The starting design is a 65-residue minibinder that lays two helices against a protein S-acyltransferase from Fungi incertae sedis. Every structure and binding outcome described here is a computed prediction, not a measurement.

Target sequence: MDAIFSAIKEGNTDKVRELLLKDKSLTSQKYRDPTVKFESDVELDAYKFLGAYIGAISVLQMAILAGQDAIAKDVLERTLKDDLDQTFGGGNTALHLATFLGAREVVKLLLERGANRNIVNGKGFSPLGR

Starting binder sequence: SRAFQRRIQRFVNGYIRLAKSMGDFSEKNQRKLKKHLFYILKIFIGNVDEEELERNFEEIVRARQ

Modelled complex:
Amino acid sequence: MDAIFSAIKEGNTDKVRELLLKDKSLTSQKYRDPTVKFESDVELDAYKFLGAYIGAISVLQMAILAGQDAIAKDVLERTLKDDLDQTFGGGNTALHLATFLGAREVVKLLLERGANRNIVNGKGFSPLGR
Amino acid sequence: SRAFQRRIQRFVNGYIRLAKSMGDFSEKNQRKLKKHLFYILKIFIGNVDEEELERNFEEIVRARQ
Repeated sequence: MDAIFSAIKEGNTDKVRELLLKDKSLTSQKYRDPTVKFESDVELDAYKFLGAYIGAISVLQMAILAGQDAIAKDVLERTLKDDLDQTFGGGNTALHLATFLGAREVVKLLLERGANRNIVNGKGFSPLGR
Repeated sequence: SRAFQRRIQRFVNGYIRLAKSMGDFSEKNQRKLKKHLFYILKIFIGNVDEEELERNFEEIVRARQ
């Protein structure tokens, strides 16, 4: 997991594809960075919404949050439909995160793959703002 | 790089939009918002120059009044 997350942050598409070919299960797994600390006394709802990034995160969610749209598309194409709606702390799906960041092509592909646009997060927001 | 800066700008823009929608976006809270945004960017994108982040934040705030 550390190798693929590092490759995503670096934008190393070839390494990501190599790692996914070697281990297809990576798209179903989550990773928690043990060095990241959650500041529980922060009274900002925007921070609490993103506080989920401190917990376990999938390869797809990491690619979206890192702003690596080409890698996110590659990962999404290799992600099982049953894994598309995995939540990341605060109840956010990949569709919530892609919408939040304005990753329009990733949003389009998620919807084409059948991502559930009716799941509400812990703040009561659907992914598309409904 | 240009790609790196675009990733920062898009994240900052999304974060400010989120903070506005949740009622967190006041002058009183902006210092805290910038501080936490800097931390979040380090986790997901990489090491960001604080002065450059400050400029990006202020540009987006002005554009999104």

On the binder's first helix, F11 and L18 cover a hydrophobic surface that includes target F49, L50, L65, F100 and L101, while R10 forms a salt bridge with target D69. The connecting loop passes target L44 and D45. On the second helix, binder F44 sits among target Y53, I57, M62 and L65. Each variant is compared with the parent sequence, the best design up to that point.

The binder bearing G to R at position 14 and I to T at position 43 is predicted to bind far more weakly than the parent sequence. No reliable placement emerges for it. Binder G14 only grazes target F100, so arginine may crowd a charge against a nonpolar surface. Threonine shortens a side chain that lies against target V36 and Y53. Either could be responsible.

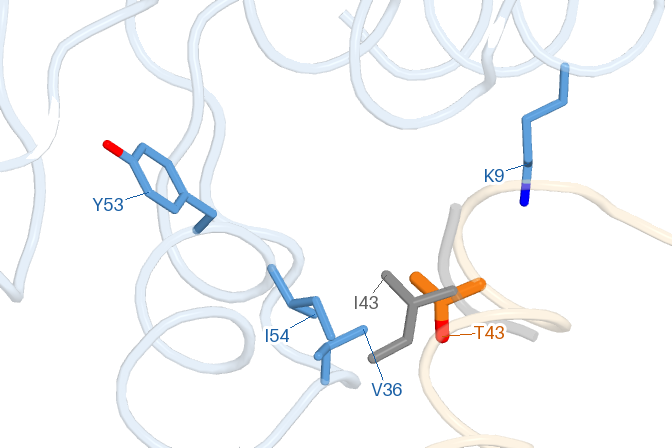
I to T at position 43 near target K9, V36 and Y53, with the old side chain gray, the new one orange and target residues blue. These views use one predicted model apiece and draw its polar contacts as dashes; the discussion ignores those that don't recur across predictions.

If L to A at position 18 and H to A at position 36 are introduced, the target is expected to find the binder a much looser partner. The complex cannot be modelled with confidence. Binder L18 touches target A46, F49 and F100, and binder H36 touches target V42 and Y47. Alanine probably leaves gaps under both helices.

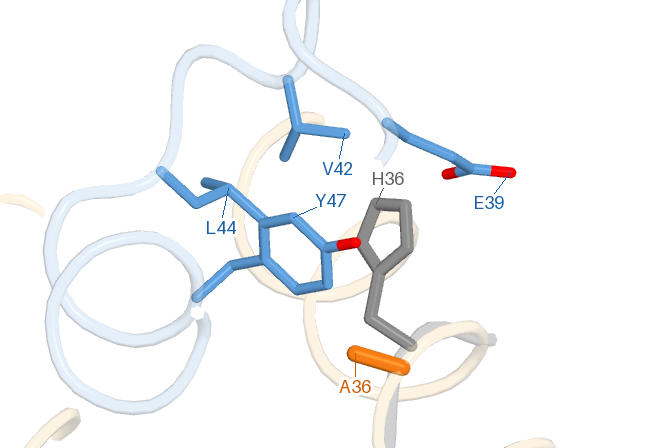
H to A at position 36, laid onto the parent's pose, near target V42, L44 and Y47.

R to H at position 10 with D to V at position 24 brings a large predicted impairment. The binding arrangement becomes uncertain. Histidine, shorter and mostly neutral, is unlikely to preserve the salt bridge to target D69. Valine removes a charge repelled by target D45, but its side chain cannot replace the hydrogen bonds from binder D24 to the backbone of target D45 and A46.

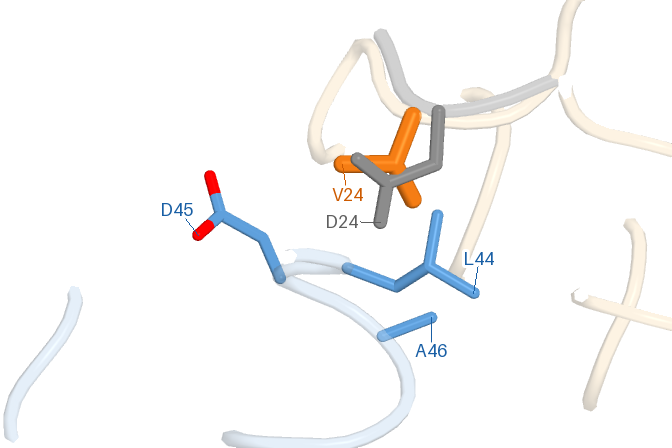
D to V at position 24, laid onto the parent's pose, near target L44, D45 and A46.

The variant with M to T at position 22 and F to T at position 44 engages the target far less strongly in the prediction. It finds no dependable position. Binder M22 reaches target D45, F49, K123 and F125, and binder F44 occupies the hydrophobic site around target M62. Small, polar threonine probably fills neither space.

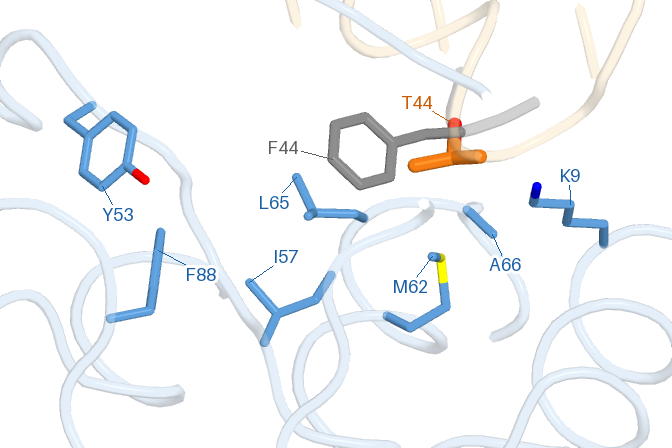
F to T at position 44 near target Y53, I57, M62 and L65.

Compared with the parent sequence, L to P at position 18 and F to M at position 44 produce much looser predicted binding. Again the placement is unresolved. Proline lacks the backbone hydrogen a helix needs and may distort the stretch facing target F49 and F100. Methionine stays nonpolar but offers target M62 and L65 no flat ring.

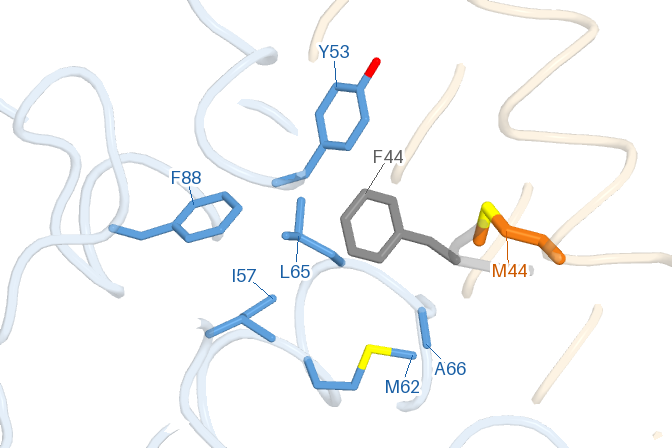
F to M at position 44, laid onto the parent's pose, near target Y53, M62 and L65.

A binder carrying F to Y at position 11, D to N at position 24 and F to D at position 44 is predicted to hold the target far less well. No trustworthy complex results. Tyrosine brings a hydroxyl toward target L50, L65 and L101, and asparagine removes the like charge beside target D45. Aspartate among nonpolar residues seems the costliest substitution, since burying a charge is unfavorable, but it is not tested alone.

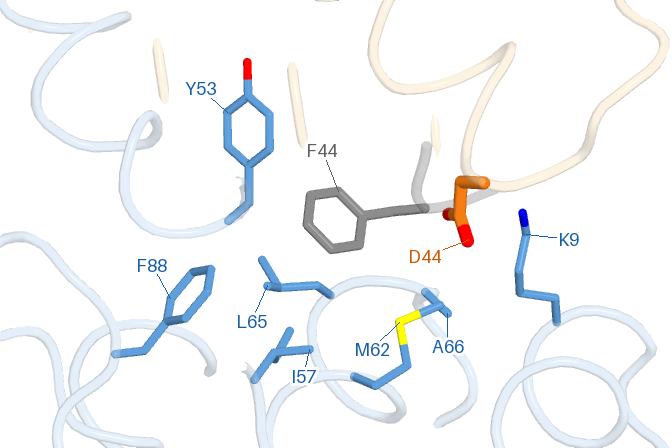
F to D at position 44, laid onto the parent's pose, near target I57, M62 and L65.

With F to W at position 11 and S to D at position 21, the target is expected to find the binder a tighter partner. Tryptophan keeps the contacts with target L50, L65 and L101, adds target F100, and hydrogen bonds to the backbone of target L65. Its indole offers both a broad nonpolar face and an NH donor. Aspartate forms a salt bridge with target R130, where serine has no lasting contact. Binder R7 lets go of target Q68. Both substitutions may contribute, and this variant becomes the parent sequence.

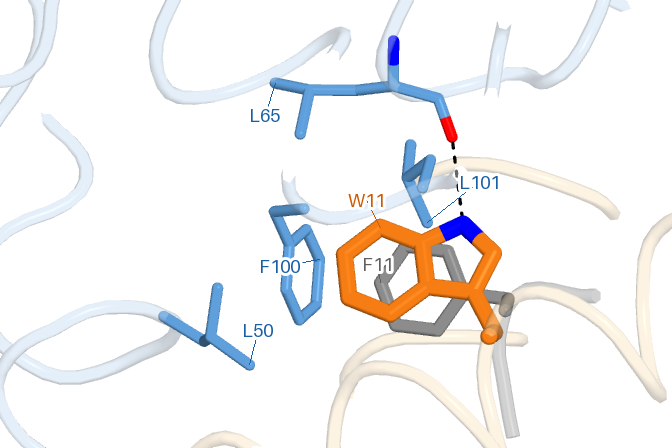
F to W at position 11 near target L50, L65, F100 and L101.

G to Y at position 14 with H to Q at position 36 gives a predicted improvement. Where glycine scarcely reaches the target, tyrosine meets target F49, L50, F100 and L101 and hydrogen bonds to the backbone of target L50. Glutamine trades histidine's contact with target Y47 for faint ones with target V42 and L50. Nearby contacts shift, with binder W11 leaving target F100 and binder R7 regaining target Q68. Filling the space beside glycine is the likelier source of the gain, though the pair is not separated. Both substitutions enter the parent sequence.

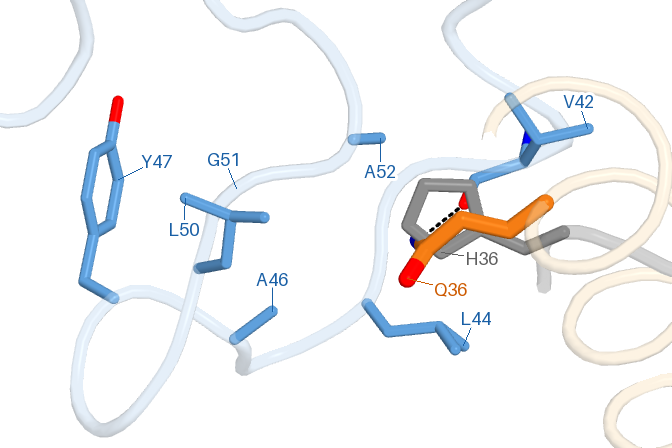
H to Q at position 36 near target V42, Y47 and L50.

The variant with Q to F at position 36 and F to Y at position 44 is modelled as engaging the target far less strongly. The new phenylalanine lies against target V42, L44 and Y47. Tyrosine keeps target M62 and L65, exchanges target I54 for I57, and hydrogen bonds to the backbone of target Y53. These contacts look favorable and do not explain the loss.

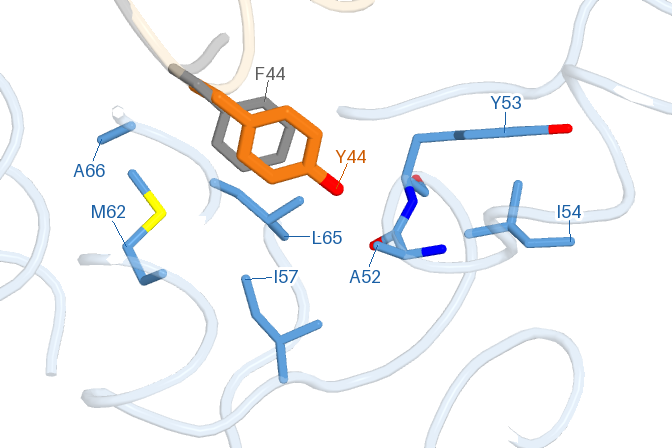
F to Y at position 44 near target Y53, I57, M62 and L65.

Relative to the parent sequence, I to M at position 40 and F to L at position 44 produce much looser predicted binding. Methionine reaches target F49 and I54, where isoleucine has no steady partner. Leucine, however, keeps only target L65 and loses target I54 and M62, suggesting that it underfills the site. Binder W11 also loses target L50, binder I45 loses target A66, and the backbone hydrogen bond between binder K42 and target K9 disappears.

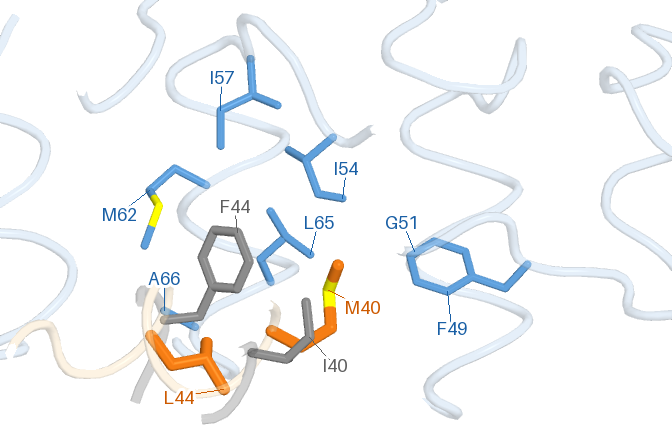
F to L at position 44 and I to M at position 40 near target F49, I54, M62 and L65.

The binder bearing G to E at position 23, I to T at position 40 and I to Q at position 43 is predicted to bind better than the parent sequence. Position 23 stays clear of the target, and threonine just brushes target F38 and Y47. Position 43 keeps its backbone hydrogen bond to target K9, while the longer glutamine adds a contact with target V36. These small differences do not clearly account for the gain. All three substitutions are carried forward.

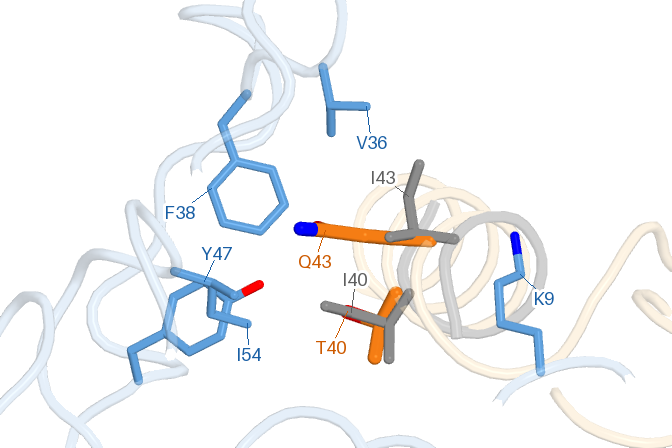
I to Q at position 43 and I to T at position 40 near target K9, V36, F38 and Y47.

Given R to W at position 17, L to F at position 33 and I to M at position 45, the binder is expected to be a much looser partner. Tryptophan loses arginine's hydrogen bond to the backbone of target F100 and only skims target R130. Positions 33 and 45 keep their respective contacts with target L44 and A66, but binder K42 and Q43 lose their backbone hydrogen bonds to target K9. The lost polar links may outweigh new contacts elsewhere with target V42 and L44.

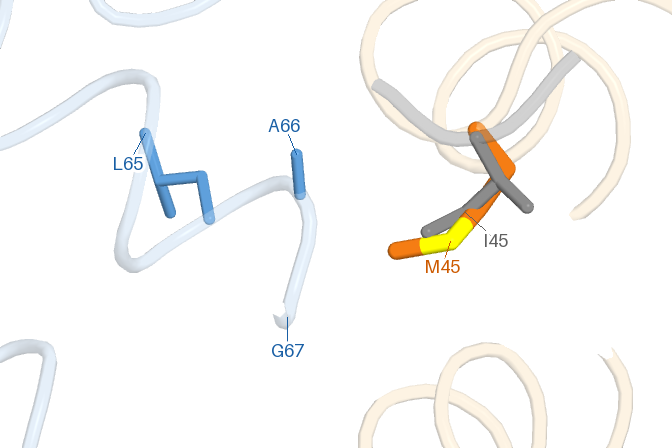
I to M at position 45 near target L65, A66 and G67.

D to I at position 21 with F to L at position 44 causes a large predicted impairment. This variant has no convincing placement. In the parent sequence, binder D21 now pairs with target K48, a salt bridge isoleucine cannot make. Leucine again removes the ring beside target M62 and L65, and the two effects cannot be separated.

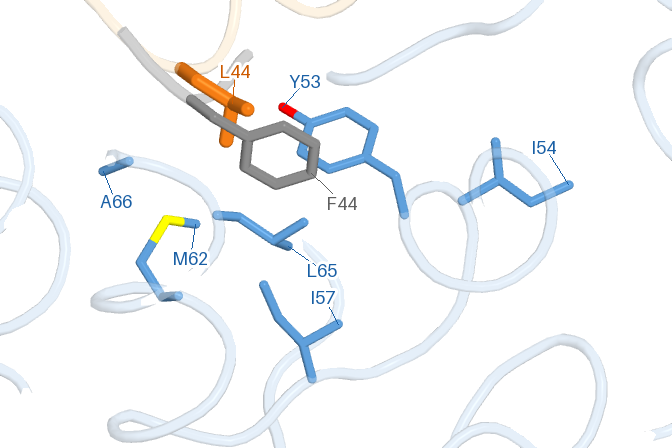
F to L at position 44 near target I54, M62 and L65.

The variant with N to D at position 29 and F to M at position 44 is predicted to engage the target far less strongly. Position 29 remains at the fringe of target L44, and methionine still touches target M62 and L65. However, binder K42 loses its hydrogen bond to target K9, and binder Q43 leaves target V36. A flexible side chain may seat this end of the helix less firmly than a ring, though the added charge could also matter.

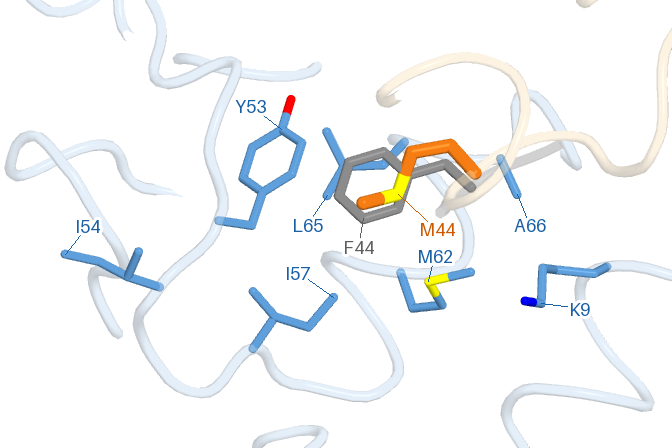
F to M at position 44 near target K9, M62 and L65.

Compared with the parent sequence, D to Q at position 21 and F to Y at position 44 produce roughly equivalent predicted binding. Glutamine gives up the salt bridge but rests against target K48 and F49. Tyrosine retains target M62 and L65 and adds target I54. The site thus appears to accept either ring, which casts suspicion on phenylalanine at position 36 in the earlier variant with tyrosine here, although that parent differed. The parent sequence is retained.

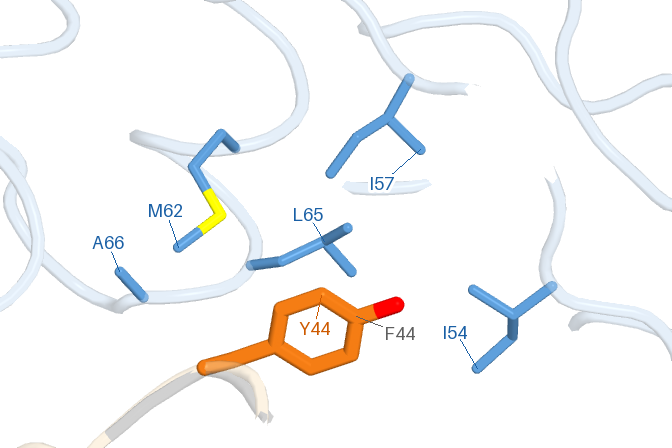
F to Y at position 44 near target I54, M62 and L65.

The binder bearing R to M at position 7 and K to F at position 35 is predicted to bind far more weakly. Methionine lies against target A66 and G67 but lacks arginine's hydrogen bonds to the backbone of target K9 and A66. Phenylalanine finds no stable contact, whereas lysine pairs with target D41 and touches target V42. Binder Y39 also loses target F38, and binder K42 loses target K9. Both sites seem to favor long, positively charged side chains.

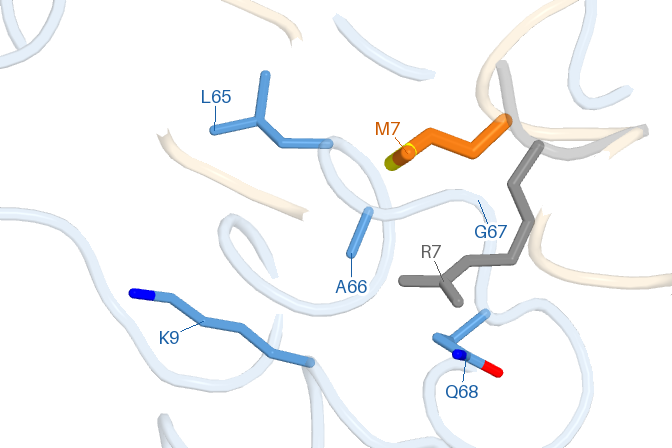
R to M at position 7 near target K9, A66, G67 and Q68.

If R to W at position 7 and Q to N at position 36 are introduced, the target is expected to find the binder a much looser partner. Tryptophan hydrogen bonds to the backbone of target L65 in place of arginine's links to target K9 and A66. In the parent sequence, binder Q36 now hydrogen bonds to the backbone of target V42 and touches target Y47. Asparagine, perhaps too short, keeps only a simple contact with target V42. Binder R10, K42 and I45 also lose contacts.

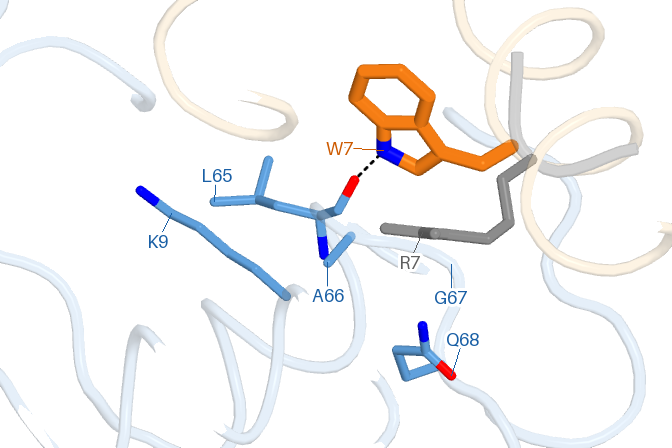
R to W at position 7 near target K9, L65, A66 and G67.

W to N at position 11 with L to V at position 18 leads to a large predicted impairment. Asparagine hardly reaches target L65 and L101, losing both target L50 and the backbone hydrogen bond, while valine falls short of target A46. Shrinking both side chains probably uncovers the hydrophobic surface, and a new contact between binder M22 and target L44 evidently does not compensate.

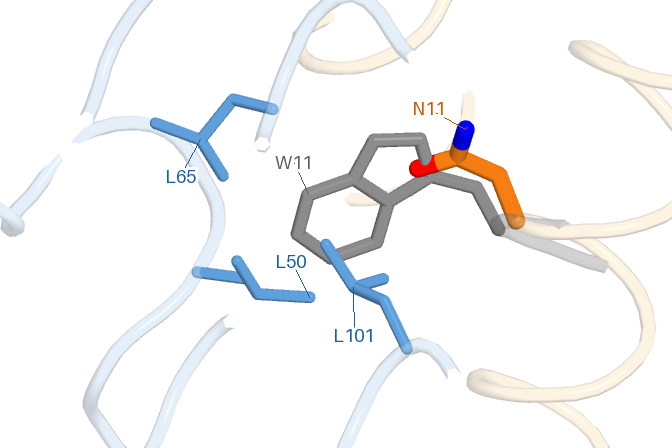
W to N at position 11 near target L50, L65 and L101.

The best design combines W11, Y14, D21, E23, Q36, T40 and Q43. It is predicted to bind far better than the starting design, with a confidently modelled interface.

Final binder sequence: SRAFQRRIQRWVNYYIRLAKDMEDFSEKNQRKLKKQLFYTLKQFIGNVDEEELERNFEEIVRARQ

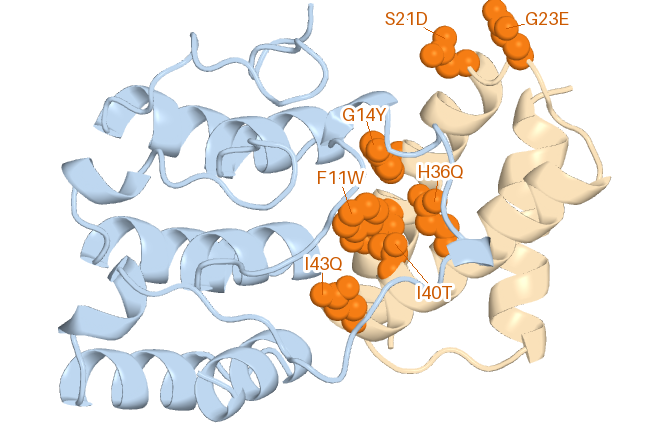
The final complex, with the target pale blue, the binder pale orange and side chains that differ from the start as orange spheres.

Because substitutions come in groups, the preferences at single positions are inferences. The predictions favor aromatic side chains over the target's hydrophobic surface: binder W11 and Y14 across target F49, L50, L65 and L101, and phenylalanine or tyrosine at binder position 44 against target M62 and L65. Binder L18, L33 and I45 add nonpolar contacts with target A46, L44 and A66, respectively.

Around this core, the predictions favor polar side chains with enough reach. Binder R10 and K35 pair with target D69 and D41, while binder R7, R17 and Q36 hydrogen bond to the target's backbone. Binder D21 pairs with target K48, although glutamine appears tolerable there. The backbone of binder K42 and Q43 should stay within reach of target K9. The changes to avoid, on these predictions, are losing the ring at binder position 44, shrinking positions 11 and 18, placing proline in the first helix, and exchanging the arginines and lysine at the rim for hydrophobic residues.